Engineer: What is the target, and where does the binder sit?

Analyst: It is a Naegleria protein containing the guanine nucleotide exchange domain of translation elongation factor EF1B beta/delta. The site combines strands, a hydrophobic turn and an acidic loop. None of these binders has been made or assayed, so structures and outcomes alike are predictions.

Engineer: The target sequence is MAPKITKSQLILLVKPDLPDGPEDETAEQMNQRMDQHLADLEKRIRDISIEFLEWGEIRKEDFAFGLKVLRVVATIHDDSKVSLDKVTGLFYNEEEDEPVMEGVSSCEVEAWNKL

The starting design, a 94-residue minibinder, is SRERIIERLQLLILKLSFKRVDDEEVIRVFIRIIRDLRKESGLSPEEAREEVLEQIAELLLELKRETGQDPEVLIAIYNYAREKVDEALEIVER

Modelled complex:
């Protein structure tokens, strides 16, 4: 007996595009600005409502130099209009090589798991 | 200060590792760094160039250590950055 609807879990690394800061910015101020930038991105992600797409955990993850990326978990319904490419396309357009969401440099798929 | 210069280089290198950055943005960042470095340390243009490139190389090695970035990508970033430092230096010397 085959399931009628299956789901997949996506884990994405959303890489931020933090603008250059004020001339006299300290390291602590830049880190706070990054944290706020990522918090704003999380809020915008949570505000996206698409049928067959459910957002899971979103957290800040250390990457390099004390700077961070967002780790985003999403669940999609298999065989729906929502595909891996549609979800990543919310952040970055691979065909045009350009960001879609403001404040994002790129999006990397860390994992894709059948549930 | 030297810490602020390093921090700006860290952000730039991170962004270059994520994706391509506009040439004009990169050059502007280097112009600011070269001016600050020369003002704070009294370096000649050639000394400033060498200091910036040495710091970039050190940060790229750190990026490799922390993230495992592909060495070919790191070399490409270094070569690109060297070109933009030279372009920035020409502008600063006008």

The first trial is L14V/F18W, both in helix 1. How does it fare?

Analyst: It is predicted to bind better and becomes the current lead. Binder Val14 keeps leucine's contacts with target Phe63 and Leu67 and adds Phe65. Trp18, like phenylalanine, rests against target Lys15, Pro16, Phe63 and Val69, but trades Ser105 packing for a backbone hydrogen bond to Ser106. The larger ring may fill this surface better, though either mutation could be responsible.

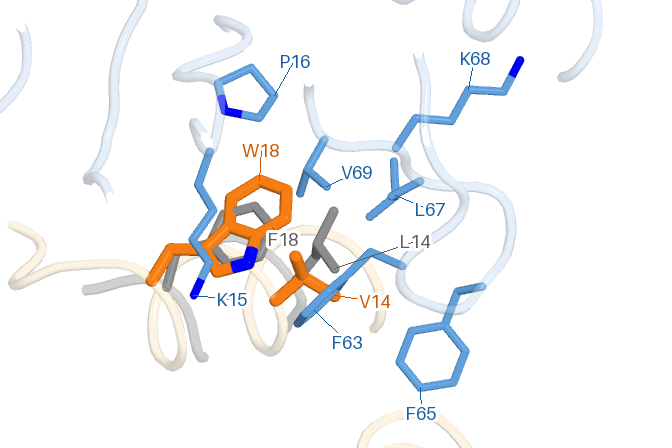
L14V/F18W near target Pro16, Phe63 and Phe65, with old side chains gray, new ones orange and target residues blue. Here and below, any dashes link polar atoms that lie close in one sampled model; only those that persist from model to model count as bonds in the text.

Engineer: What about L11M/T67V, in helices 1 and 3?

Analyst: Predicted binding is about the same, so the lead stays. Binder Met11 only grazes target Leu67, which leucine packed against, and Val67 meets target Phe63 as threonine did, suggesting the hydroxyl is dispensable.

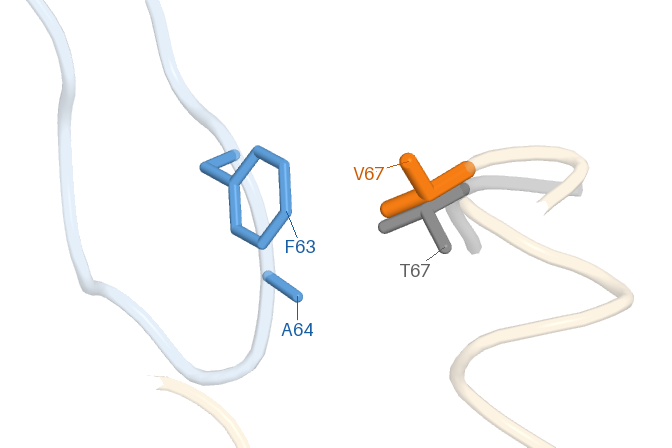
T67V beside target Phe63 and Ala64.

Engineer: And R8G/Q10Y, in helix 1?

Analyst: That is a large predicted loss, with no reliable placement of the binder. Its Arg8 only brushed target Glu23, while Gln10 lay against target Phe65. Glycine may destabilize the helix, or tyrosine may crowd Phe65.

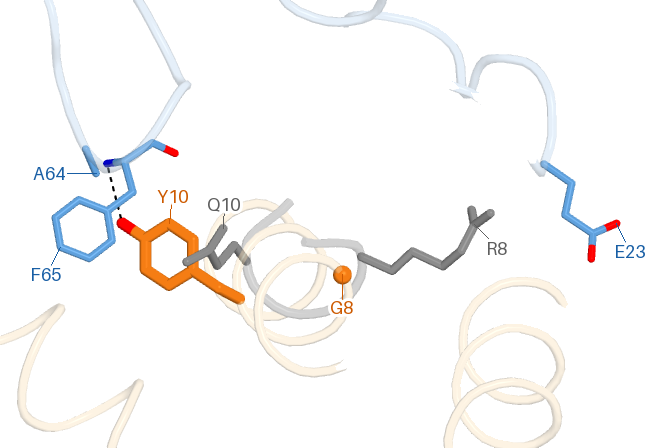
R8G/Q10Y with target Glu23, Ala64 and Phe65.

Engineer: What does R4Q/R20F do, in helix 1 and the following loop?

Analyst: It leaves predicted binding essentially unchanged and is not kept. Binder Gln4 hydrogen-bonds to the target backbone at Asp24 and Glu25 instead of Glu23. Phe20 gives up arginine's salt bridge with target Asp97 for packing on Pro99 and a backbone hydrogen bond to Ser105. These exchanges may cancel.

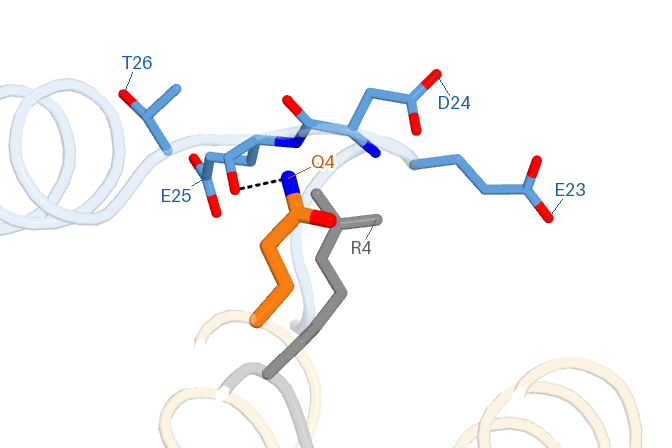
R4Q beside target Glu23, Asp24 and Glu25.

Engineer: How about R4M/E7R, early in helix 1?

Analyst: The prediction hardly moves, and the lead stands. Binder Met4 trades arginine's backbone hydrogen bond for packing along target Glu25, Thr26 and Ala27. Where Glu7 skimmed target Ala27, Arg7 reaches Met30 and hydrogen-bonds to Asn31 and the Phe65 backbone. Added contacts need not bring a predicted gain.

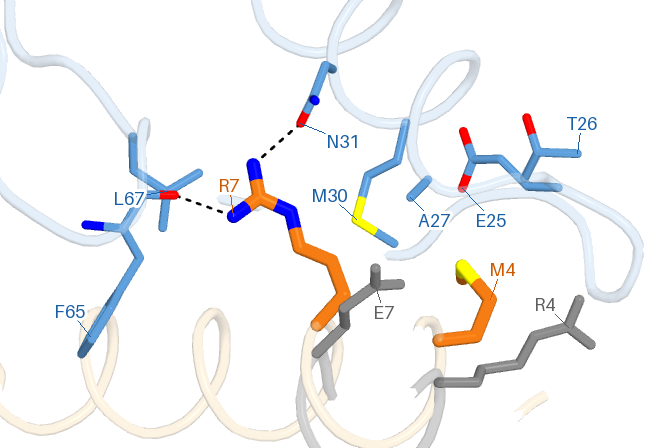
R4M/E7R near target Ala27, Met30, Asn31 and Phe65.

Engineer: What happens with K15W/W18R, late in helix 1?

Analyst: It is predicted to bind far worse, and its position on the target becomes uncertain. Binder Lys15 lightly touched the target's acidic loop, while Trp18 packed broadly around Pro16, Phe63 and Val69. Arginine probably suits that largely nonpolar surface poorly, though the bulk at position 15 may also hurt.

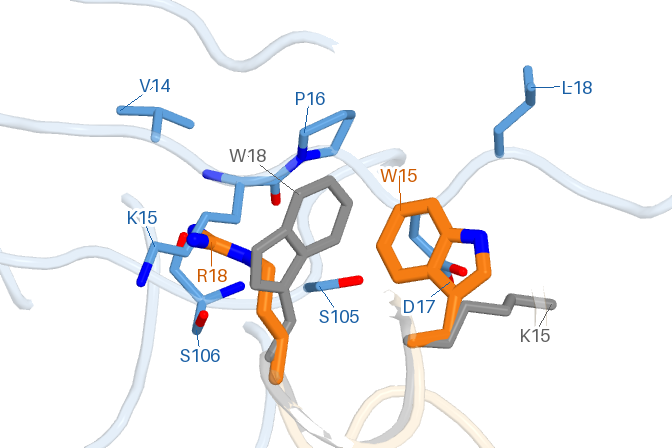
K15W/W18R laid onto the earlier design's pose, near target Lys15, Pro16 and Asp17.

Engineer: And R8K/K19G, in helix 1 and the loop after it?

Analyst: This is a predicted gain, and it takes over as the current lead. Binder Lys8 stays at the fringe of target Glu23, and Gly19 loses most of lysine's contact with target Ser105. Elsewhere, binder Trp18 picks up target Met34 and Lys68, and binder Glu25 meets target Asp20. Glycine may let the helix end settle closer, but neither mutation is isolated.

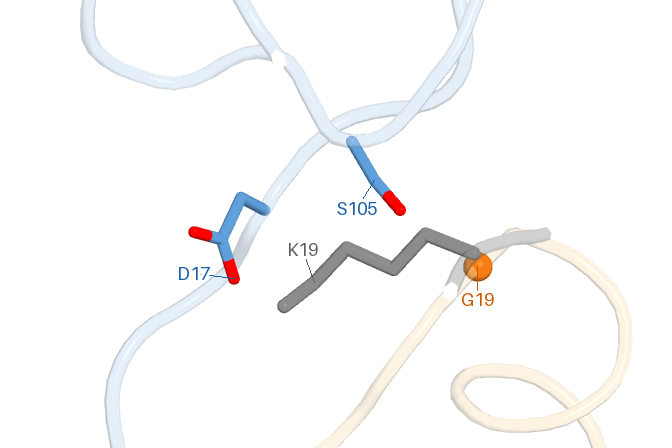
K19G near target Asp17 and Ser105.

Engineer: What comes of R4N/Q10M, both in helix 1?

Analyst: Binding is predicted to be worse, so it is dropped. Binder Asn4 loses arginine's hydrogen bond to the target Glu23 backbone and finds no stable partner, while Met10 still lies against target Phe65. Asparagine may be too short to reach, though methionine could share the cost.

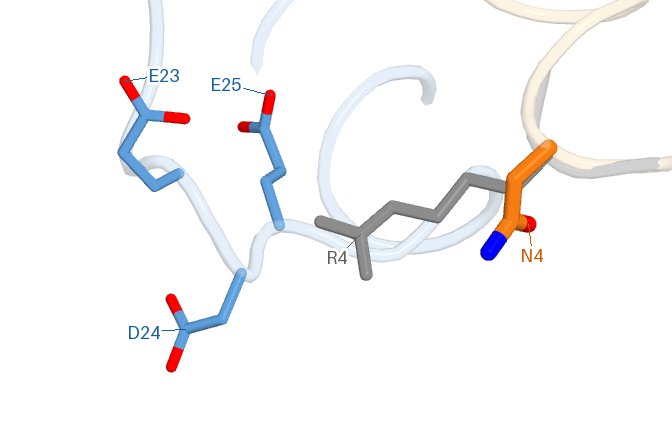
R4N near target Glu23, Asp24 and Glu25.

Engineer: How does Q10E/E66Q fare, in helices 1 and 3?

Analyst: It is neutral for predicted binding and is not adopted. Binder Glu10 still packs against target Phe65, and Gln66 preserves the Ala64 contact and the hydrogen bond to the Phe65 backbone. Shape seems to matter more than charge here. Binder Arg28 also loses its salt bridge with target Asp20, without evident cost.

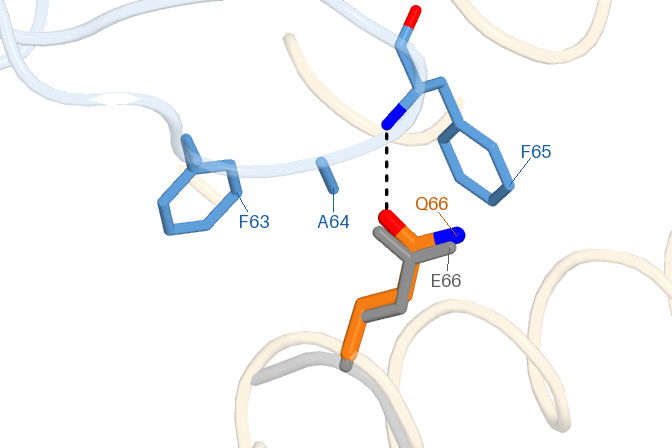
E66Q beside target Phe63, Ala64 and Phe65.

Engineer: And K8N/E66K, in the same helices?

Analyst: No real change is predicted, and the lead holds. Binder Asn8 loses lysine's faint contact with target Glu23. Lys66 packs against target Ala64 and Phe65 without glutamate's hydrogen bond, so this position apparently accepts either charge.

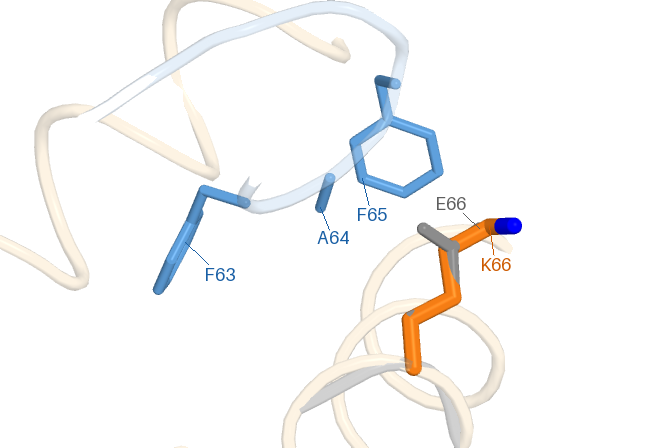
E66K beside target Ala64 and Phe65.

Engineer: What about Q10F/W18L, in helix 1?

Analyst: The predicted loss is large, and no dependable binding arrangement emerges. Leucine probably cannot cover the surface binder Trp18 spanned, including target Pro16, Met34 and Val69. Phenylalanine also replaces the binder glutamine against target Phe65, echoing Q10Y, so either could be the cause.

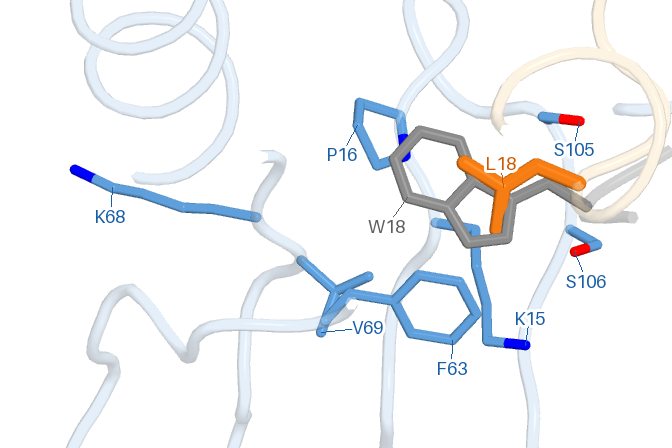
W18L laid onto the earlier design's pose, among target Pro16, Phe63 and Val69.

Engineer: What does K15S/W18Y do, late in that helix?

Analyst: It is predicted to bind much worse, with no trustworthy placement. In the lead, binder Lys15 forms a salt bridge with target Asp20 and a hydrogen bond to the target Leu18 backbone, probably beyond serine's reach. Tyrosine keeps a ring at binder position 18, but its hydroxyl may suit the nonpolar surface poorly.

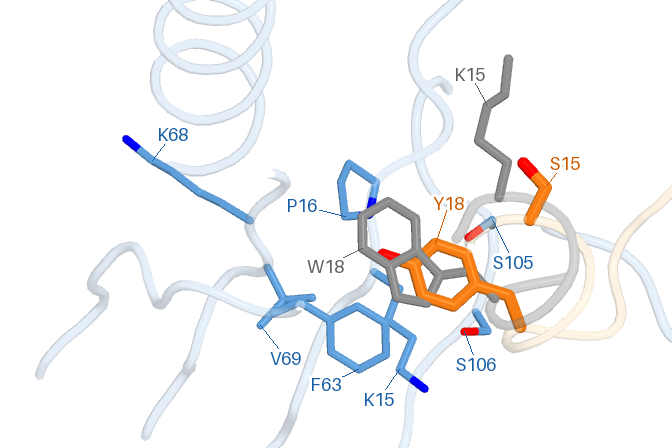
K15S/W18Y near target Lys15, Pro16, Phe63 and Val69.

Engineer: And V14W/R32H, in helices 1 and 2?

Analyst: That brings a steep predicted loss and leaves the complex ill-defined. Binder Val14 nestled among target Phe63, Phe65 and Leu67, where tryptophan is probably too big. Histidine, shorter and mostly uncharged, is also unlikely to keep binder Arg32's salt bridge with target Glu23.

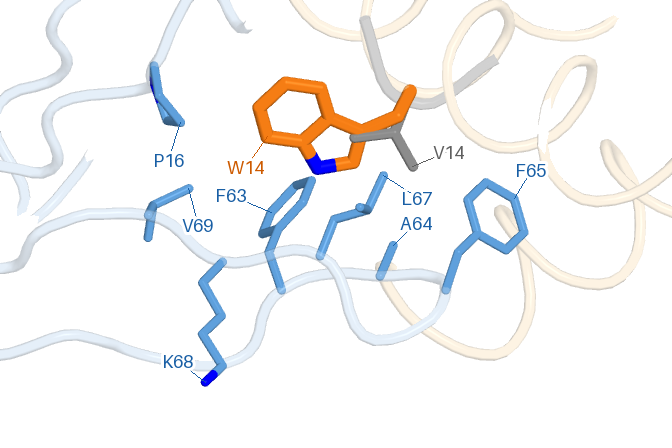
V14W among target Phe63, Phe65 and Leu67.

Engineer: How about V14R/K15R, neighbors in helix 1?

Analyst: Predicted binding is far worse, and the binder finds no convincing position. Arg14 would push a long, charged side chain into the target's hydrophobic cluster that valine occupied. That seems the likelier problem, since Arg15 retains the charge that paired with target Asp20.

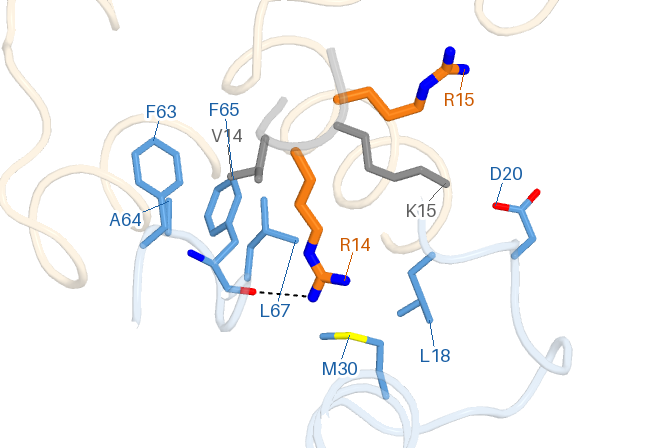
V14R/K15R near target Asp20, Phe63, Phe65 and Leu67.

Engineer: What happens with K15R/T67V, in helices 1 and 3?

Analyst: It is predicted to bind about as well as the lead, which stays. Binder Arg15 keeps the hydrogen bond to the target Leu18 backbone, packs against Leu18 and Pro19, and shifts the salt bridge from Asp20 to Asp17. Val67 retains target Phe63. This tolerance points to V14R as the cause of the previous loss.

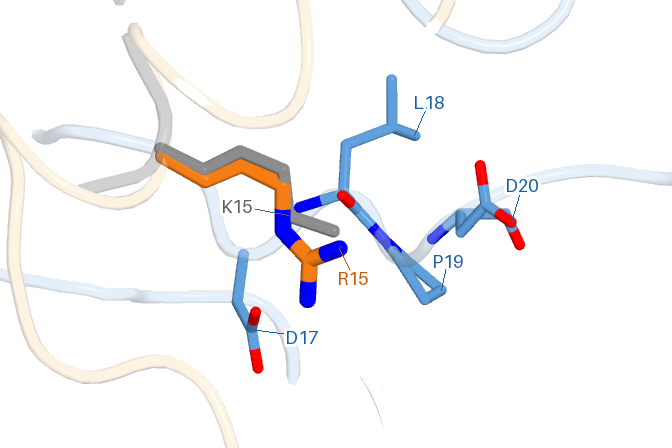
K15R beside target Asp17, Leu18, Pro19 and Asp20.

Engineer: And S17I/R20M, in helix 1 and the following loop?

Analyst: A large loss is predicted. Binder Ile17, like serine, scarcely reaches target Phe63. Met20 exchanges arginine's marginal contact with target Asp97 for packing against Asp17, Leu18 and Ser105. Meanwhile, binder Lys15 loses its hydrogen bond and Trp18 loses target Met34 and Lys68, so the new packing may displace more valuable contacts.

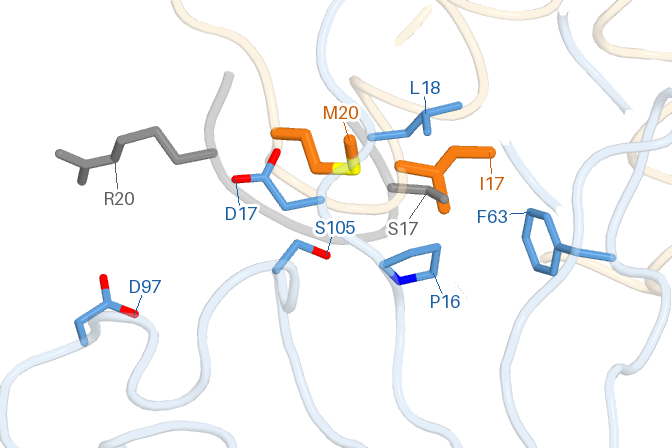
S17I/R20M near target Asp17, Leu18, Phe63 and Ser105.

Engineer: What about R28I/T67K, in helices 2 and 3?

Analyst: It is predicted to bind worse and is set aside. Binder Ile28 forfeits arginine's salt bridge with target Asp20. Lys67 still meets target Phe63, but binder Glu66 loses Ala64 and Phe65. Similar losses occurred separately in neutral trials, so the contacts do not fully explain this result.

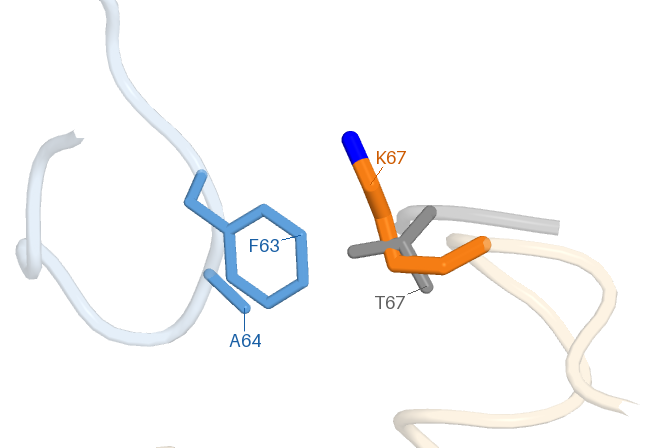
T67K beside target Phe63 and Ala64.

Engineer: And K15L/T67V, in helices 1 and 3?

Analyst: The outcome is a large predicted loss. Binder Leu15 only grazes target Pro16 and Leu18, losing lysine's salt bridge and hydrogen bond, while Val67 keeps target Phe63. Binder Arg28 also loses target Asp20, and Trp18 loses Met34. Since T67V appeared in neutral trials, the likely cause is leucine facing the acidic loop.

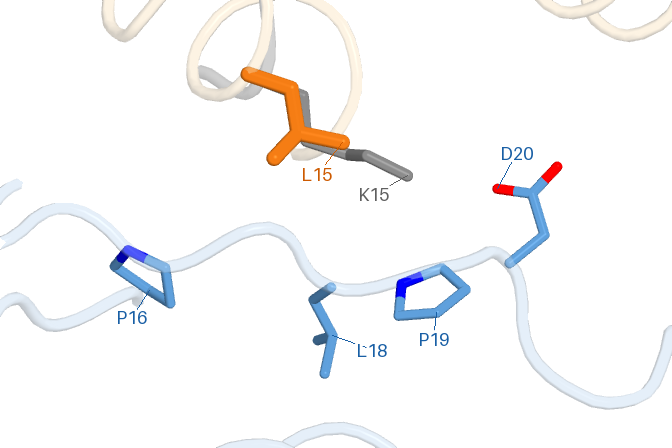
K15L near target Pro16, Leu18 and Asp20.

Engineer: Which design is best overall?

Analyst: The one carrying R8K/L14V/F18W/K19G, which is predicted to bind far better than the start, with a confidently modelled interface.

Its sequence is SRERIIEKLQLLIVKLSWGRVDDEEVIRVFIRIIRDLRKESGLSPEEAREEVLEQIAELLLELKRETGQDPEVLIAIYNYAREKVDEALEIVER

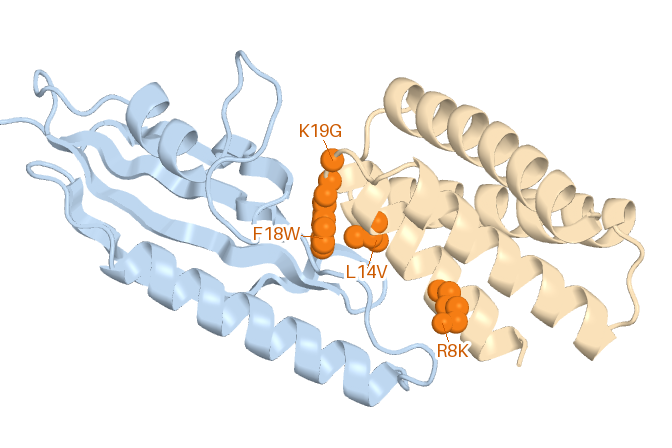
The final complex, with the target pale blue, the binder pale orange and side chains that differ from the start as orange spheres.

Engineer: What does this target want from a binder?

Analyst: The predictions favor an interface centered on binder positions 14, 15 and 18, although paired mutations make individual credit an inference. They favor a compact hydrophobic residue at 14, against target Phe63, Phe65 and Leu67, and a long, positive side chain at 15, facing Asp17 and Asp20. At 18 they favor tryptophan, spread over target Pro16, Phe63 and Val69, with glycine following at 19.

Around this center, binder Gln10, Leu59, Glu62 and Leu63 enclose target Phe65, while Arg28 and Arg32 pair with target Asp20 and Glu23. Binder position 66 tolerates either charge, and 67 takes threonine or valine.

The predictions weigh against bulk or charge at binder position 14, uncharged residues at 15, and arginine, leucine or tyrosine at 18. More tentatively, they disfavor aromatic rings at 10 and added hydrophobic side chains at 17 and 20 together.